The target is an XRE family transcriptional regulator from Corynebacterium.

Target sequence: MTVNEKRGGDSVSYAVKVKREQMNELRRLTRKNETEMAKTIGVSRGTYRRAMEGENVSAAFIAGASLGFQVPFDSLFYTVETATKQAA

Starting nanobody, numbered sequentially along the chain: QVQLQESGGGLVQPGGSLRLSCAASGDISSFLYMGWYRQAPGHQRELVAVKIGGGITRYTESVKGRFTISRDNARKMVYLQMNSLKPEDTAVYYCNAFESRNRGYENDYEDYWGQGTQVTVSS

Structure prediction before any mutation:
């Protein structure tokens, strides 16, 4: 008898989040409001706000911020391990 | 820990030029920003110029067109070229740097300050 149940064999998943204090420093130094920060990054104001509230960010957000401010990834972002989809 | 040491201050006549230097004791290539602040007697410390990463510069309005910030990562140096100096530029100038460390969590950063160098513009 073959069991069809998939045990949680979740792989390790990673997400990327904004370093909020560092992003706030950039906002302060450039004298931008929230809308202008979002425009520099190339995302909506809502997307920027959700990132600053702790939501995971997209590759487009990462690229837009890194290129728009010309800073290394590690200066503005950090990686978190999320719930896995299957066992590693 | 990174230490910052300013040099190049001094006494200069109005219209003159000075170049401030800030030597860092460690690698600065991954710092989020480096910049210069100044403080005149009886005033709060104010931003003069900042270089964010490798590209963006920002100057306070009163120095635009006269001051230029530059950054040399290989030499671990930040400079402030000050031209067309005015008496109102008289202040102690401080080098500042902000390190966003790569240890995988959000609040891993450090703000560094130099000890200051005096700039005096008077006839």
């Amino acid at each position: 008898m073959t069991v069809n149940e998939k045990r949680g064999g979740d792989s390790v998943s990673y997400a990327v989040k904004v370093k909020r204090e560092q992003m706030n420093e950039l906002r302060r130094l450039t004298r931008k409001n929230e809308t202008e920060m979002a425009k520099t990054i190339g995302v909506s104001r809502g997307t920027y706000r959700r990132a600053m509230e702790g939501e995971n960010v997209s590759a487009a957000f990462i690229a837009g911020a890194s290129l728009g401010f010309q800073v290394p990834f590690d200066s503005l972002f950090y990686t978190v391990e999320t719930a896995t989809k299957q066992a590693a | 820990q990174v230490q910052l040491q300013e040099s190049g201050g001094g006494l200069v006549q109005p219209g003159g030029s000075l170049r401030l230097s800030c030597a860092a004791s460690g690698d600065i290539s991954s710092f989020l920003y480096m910049g210069w602040y100044r403080q005149a007697p009886g005033h709060q410390r104010e931003l003069v110029a900042v270089k964010i990463g490798g590209g963006i510069t920002r100057y306070t309005e009163s120095v635009k067109g006269r001051f230029t910030i530059s950054r040399d990562n290989a030499r671990k140096m930040v400079y402030l070229q000050m031209n067309s100096l005015k008496p109102e530029d008289t202040a102690v100038y401080y080098c500042n740097a902000f390190e966003s460390r790569n240890r995988g969590y959000e609040n891993d950063y450090e703000d560094y300050w130099g000890q200051g160098t005096q700039v005096t513009v008077s006839s």

All structures and binding effects described here are predicted by computation, not measured in a laboratory.

The first variant makes the swap Y33V in the binder's CDR1 and comes out far behind in the prediction. Y33 hydrogen-bonds to the target's E25 and rests against both E25 and L29. Valine, short and without a hydroxyl, keeps only the L29 contact. The binder also shifts, and its V50 and E106 lose contacts, suggesting that tyrosine helps position the wider interface. The starting design remains the parent sequence, on which new variants are built.

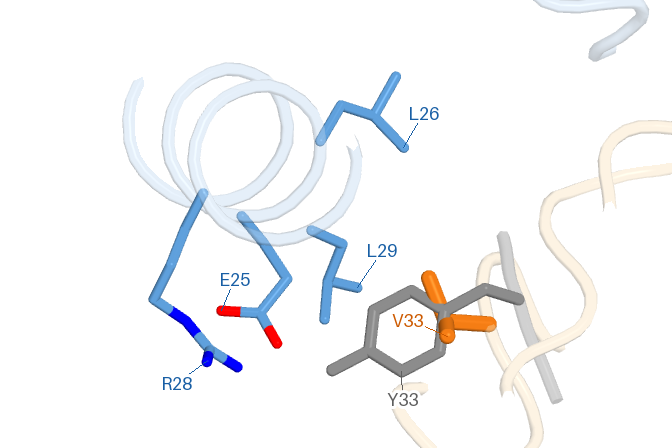
Y33V beside target residues E25, L26, R28 and L29, with the old side chain gray, the new one orange and the target's residues blue. The close-ups each come from a single predicted structure, whose polar contacts are dashed; the text counts only contacts that most of the models share.

Combining I52V, G55Q, S100N and E106W leaves the prediction about level, although the binder sits differently. Its residue 52 moves from target L26 to A59, I62 and A63, while residue 100 leaves target K19, Q22 and S75 for Y14 and T79. Binder W106 touches only target Y78, giving up the salt bridge to R20, and Q55 finds no steady partner. The altered pose says little about each swap in the original site, and none is kept.

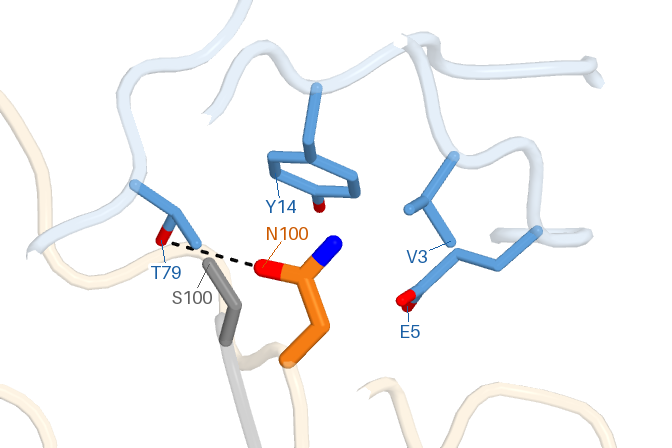
S100N near target V3, E5, Y14 and T79, with the old binder laid onto the new pose.

With S30P and L32V in CDR1, the variant falls far behind in the prediction. In the parent sequence, S30 only grazes the target, but L32 nestles among the target's Q22, L26, V71 and L76. The variant cannot be placed reliably, so its contacts are unknown. Valine may be too short for this largely hydrophobic patch, or proline may distort the loop.

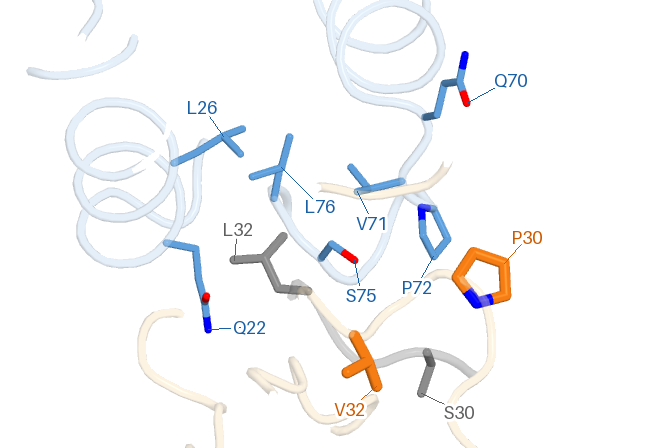
L32V and S30P, shown with target residues including Q22, L26, V71, P72 and L76.

A variant carrying S30A, L32I, Y33W and Y109S comes out far behind in the prediction. The binder's W33 takes over target Q22, L26 and L76, formerly partners of L32, and makes no hydrogen bond to E25. Binder I32 lies against target V71 and S75, S109 scarcely reaches target E21 and Q22, and A30 has no stable contact. A new hydrogen bond from binder Y37 to target R28 apparently cannot offset this rearrangement.

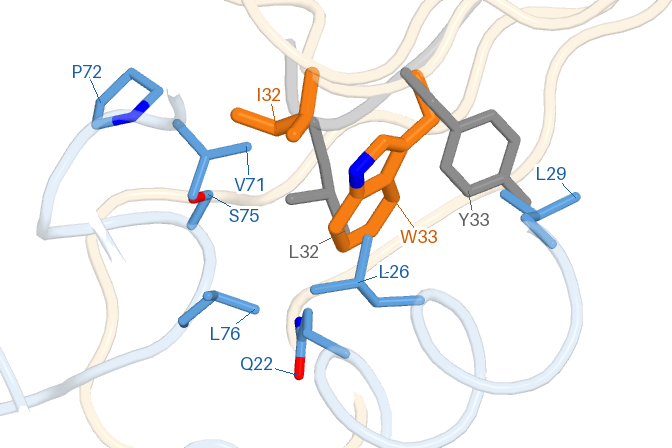
Y33W and L32I among target residues including Q22, L26, L29, V71 and S75.

On its own, S100V in CDR3 puts the design far behind in the prediction. The binder's serine hydrogen-bonds to the target's K19 and Q22 and to the backbone of S75. Valine's side chain can form none of these bonds and brings a branched, nonpolar group into a polar spot, which may be why no dependable pose emerges.

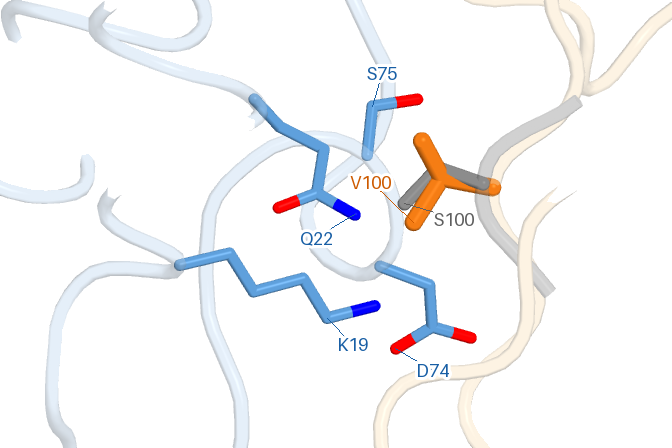
S100V with the target's K19, Q22, D74 and S75.

The swaps L32N, I56M, R101G and N102K together land far behind in the prediction, with no trustworthy placement. In the parent sequence these positions contact, respectively, the target's L26 patch, F69, K19 and D74. Putting polar asparagine into the hydrophobic patch is a plausible cause, though glycine could also loosen CDR3, and the effects cannot be separated.

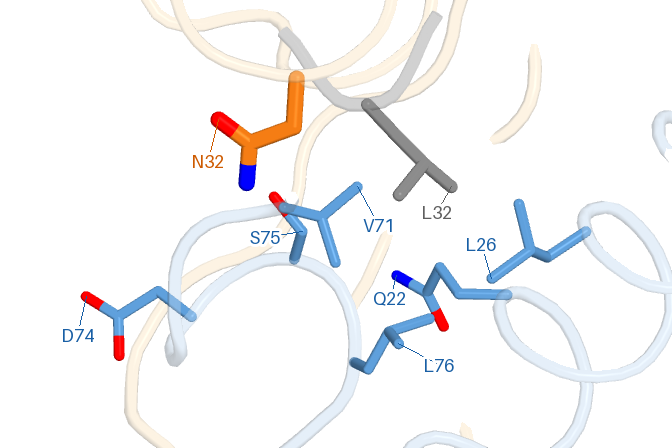
L32N with target residues including Q22, L26, V71 and L76.

Pairing Y33L with Y105V gives a variant that comes out behind in the prediction. Binder L33 still lies against target E25 and L29 but cannot hydrogen-bond to E25, while position 105 stays at the fringe of the interface. The binder's L32, N102 and E106 also lose contacts. The setback is smaller than with Y33V, which suggests that both the bulk and the hydroxyl of tyrosine contribute.

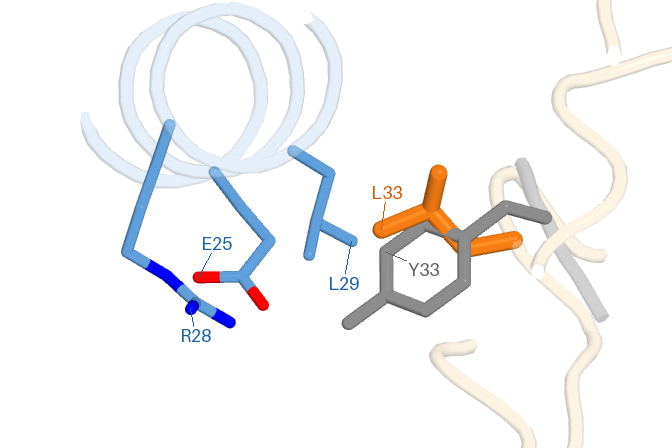
Y33L next to the target's E25, R28 and L29.

L32G, I52Y, Y105K and D108Y, made together, finish far behind in the prediction. The binder's L32 and I52 both touch target L26 in the parent sequence, whereas Y105 and D108 hardly meet the target. Glycine removes one side chain from around L26, and tyrosine may crowd the space of the other. This remains an inference, since the variant has no reliable pose.

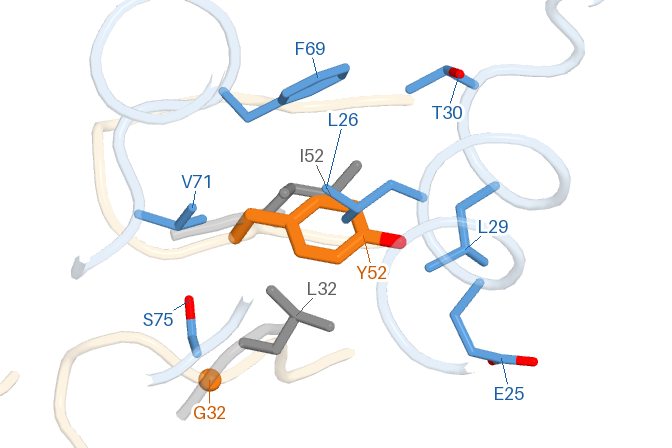
I52Y and L32G near target L26, L29, F69 and V71, with the variant laid onto the earlier design's pose.

Next come G53S and F98Y, which leave the variant far behind in the prediction. Binder S53 gains a contact with target V71, but Y98 touches only target Q22, where phenylalanine also covered E25. The binder's L32 and E106 lose contacts too. Both swaps add a hydroxyl, and either might disturb a close fit.

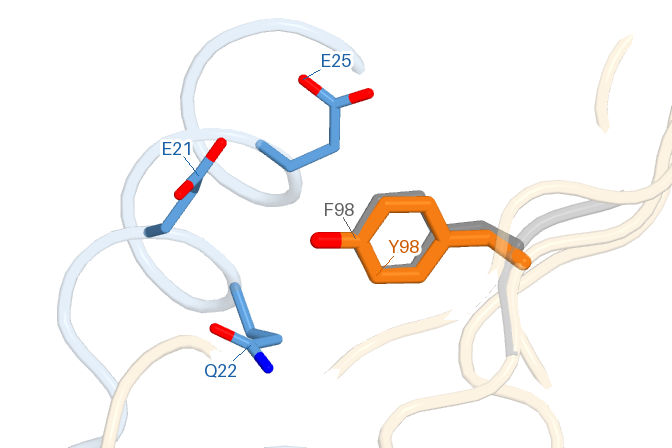
F98Y alongside the target's E21, Q22 and E25.

G54A in CDR2 comes out about even with the parent sequence in the prediction. This binder position hydrogen-bonds to target Q70 backbone to backbone, so alanine can keep the bond. Binder L32 loses touch with target L76 at no evident cost. The methyl group seems tolerated but is not carried forward.

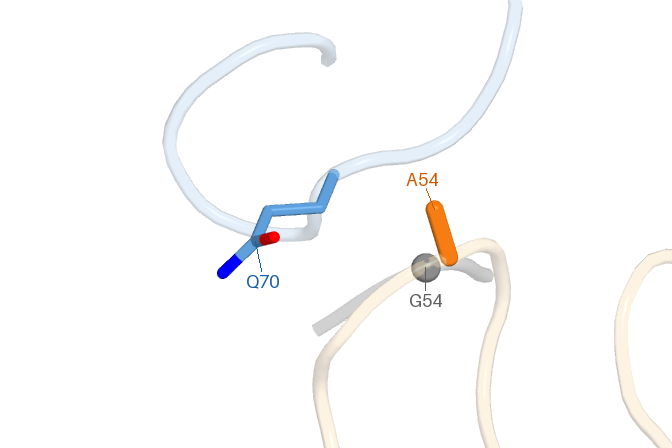
G54A beside the target's Q70.

The single swap S100W drops far behind in the prediction and yields no convincing pose. Tryptophan is probably too large for the space serine occupies among target K19, Q22 and S75. Together with S100V, this argues for a small polar residue here. Asparagine at this position held level only alongside other swaps and in a different pose.

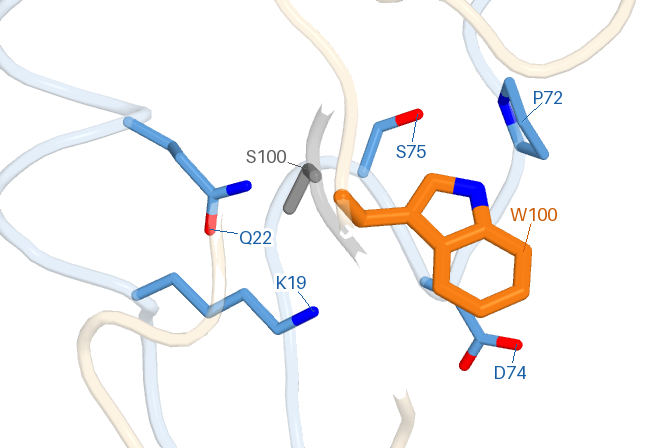
S100W with target K19, Q22, P72, D74 and S75.

With N102L in CDR3, the variant comes out ahead in the prediction. Asparagine hydrogen-bonded to target D74; leucine gives up that bond and lies across the target's P72, D74 and S75. Binder Y105 also settles against target Y78. Broader packing may outweigh a hydrogen bond that water could readily replace. N102L joins the parent sequence.

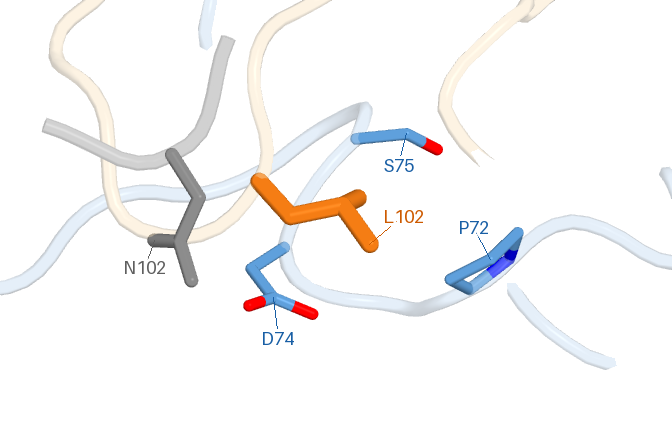
N102L with the target's P72, D74 and S75.

Y109L sends the prediction far behind that of the updated parent sequence. The binder's tyrosine lay against target E21 and Q22, and with leucine the complex cannot be modelled with confidence. A flat ring with a polar edge may suit this polar stretch of helix better than a branched hydrocarbon does.

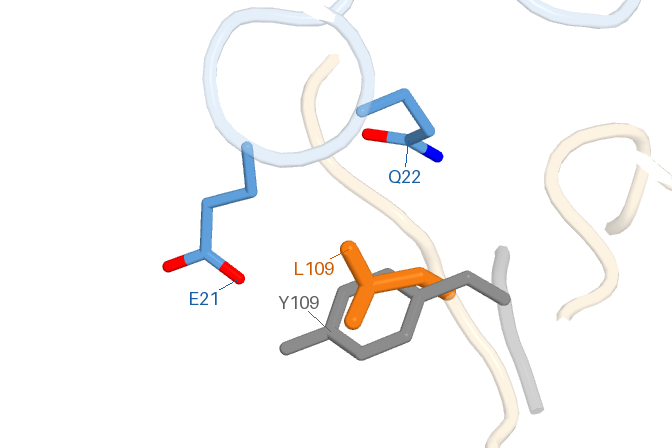
Y109L beside the target's E21 and Q22.

The variant with L32I and I56K comes out behind in the prediction. Binder I32 keeps target Q22 and L26 but misses V71 and L76. At binder position 56, contact with target F69 gives way to a positive charge close to the target's K32. Binder Y33 also loses its packing against target E25. Poorer shape matching and charge repulsion could each contribute.

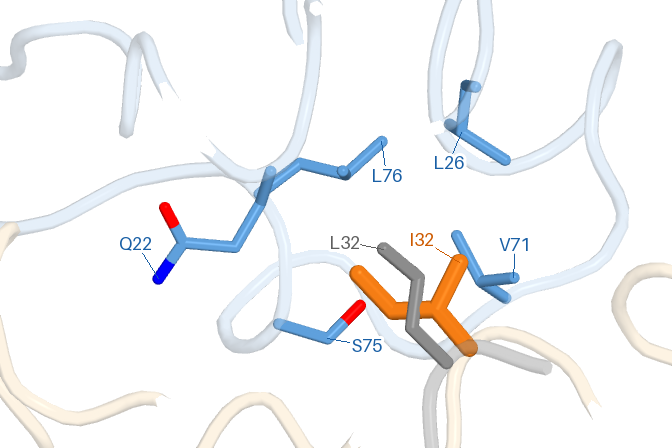
L32I among target Q22, L26, V71, S75 and L76.

Together, G104Y and Y109H move the design ahead in the prediction. Binder Y104 rests on target T79, and H109 keeps a ring against target E21 while adding a hydrogen bond to it. CDR3 also rearranges: backbone bonding to target K19 passes from binder residues 101 and 104 to L102, and binder R103 gains a salt bridge with target D74. Neither swap can be credited alone, and both enter the parent sequence.

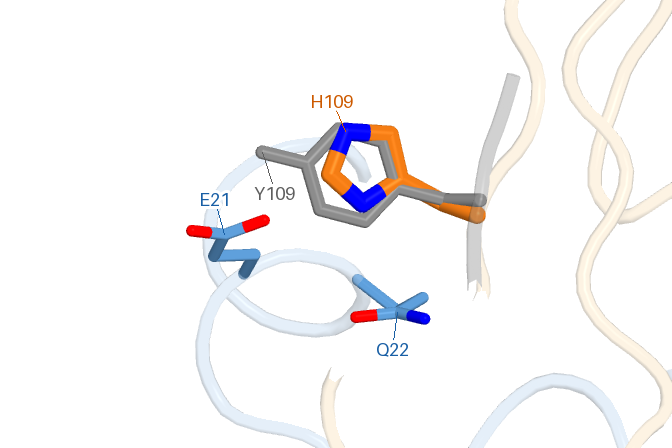
Y109H with the target's E21 and Q22.

Reversing an earlier swap with L102N makes little difference in the prediction. Either residue now contacts target K19 through its backbone, and binder L32 regains target L76 in the variant. Leucine's earlier advantage seems to have depended on the previous loop arrangement, a reminder that a swap's value can change with its neighbours. The parent sequence keeps L102.

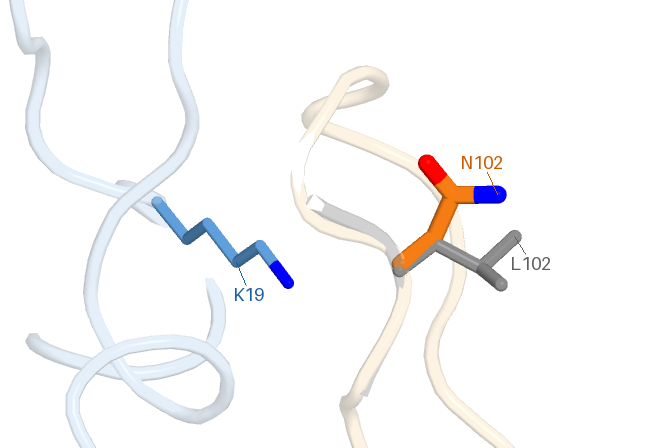
L102N next to the target's K19.

A variant combining G54N, I56E, R58S and D108E comes out ahead in the prediction. Binder E56 leaves target F69, stays against T30 and forms a salt bridge with K32. Binder S58 keeps the hydrogen bond to the backbone of target L29 while removing a positive charge near R31. The binder's N54 preserves the backbone bond to target Q70, and E108, like the aspartate before it, pairs with target K19 and bonds to Q22. Binder L47 and I52 gain contacts with target L29 and T30, respectively. Better charge matching is a likely explanation, though no swap is isolated, and all four are kept.

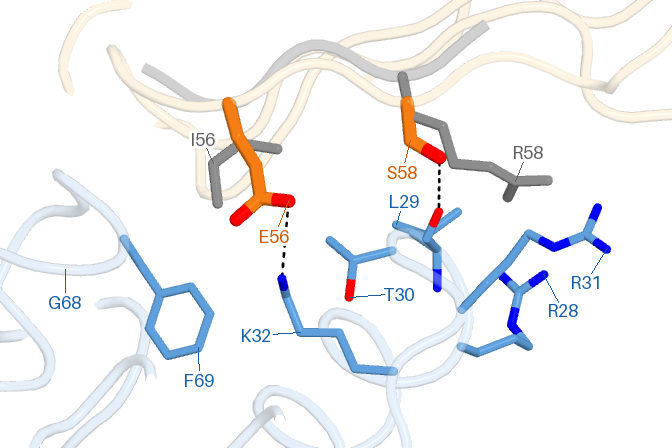
R58S and I56E near target residues including L29, T30, R31, K32 and F69.

The best design overall carries G54N, I56E, R58S, N102L, G104Y, D108E and Y109H. It comes out far ahead of the starting nanobody in the prediction, with a confidently modelled interface.

Its sequence is: QVQLQESGGGLVQPGGSLRLSCAASGDISSFLYMGWYRQAPGHQRELVAVKIGNGETSYTESVKGRFTISRDNARKMVYLQMNSLKPEDTAVYYCNAFESRLRYYENEHEDYWGQGTQVTVSS

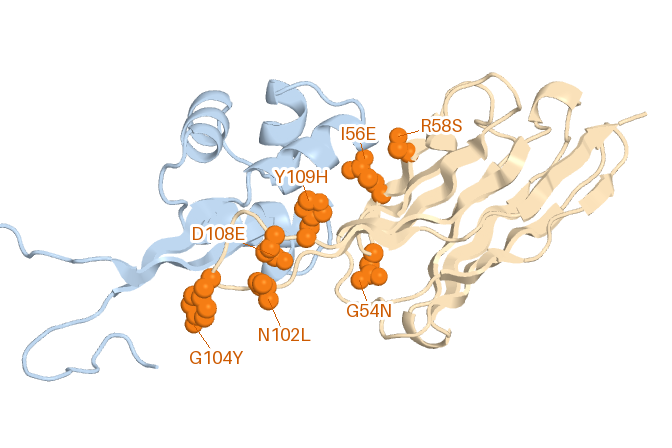
The whole final complex, with the target pale blue, the binder pale orange and the side chains that differ from the start as orange spheres.

Against this target, the predictions favor a closely fitted hydrophobic centre with polar and charged contacts around it. The centre uses binder L32 against target L26 and V71, binder L47, V50 and I52 around target L29, and binder F98 over target Q22 and E25. Binder position 33 does best as tyrosine, which both packs and hydrogen-bonds to target E25, and position 100 as a small serine bonding to target K19, Q22 and S75.

Around that centre, the predictions favor complementary charge: binder E56 facing target K32, neutral S58 near target R31, E106 and E108 facing target R20 and K19, and R103 facing target D74. They also favor a polar ring at binder position 109 and, together with H109, a tyrosine at 104. Much of this support comes from grouped swaps. Binder positions 54 and 102, which bond through the backbone in the best design, tolerate some variety.

The predictions argue against valine or tryptophan at binder position 100, against an aliphatic residue in place of the ring at 33 or 109 and, on the evidence of combined swaps, against replacing L32 or placing a positive charge beside the target's R31 and K32.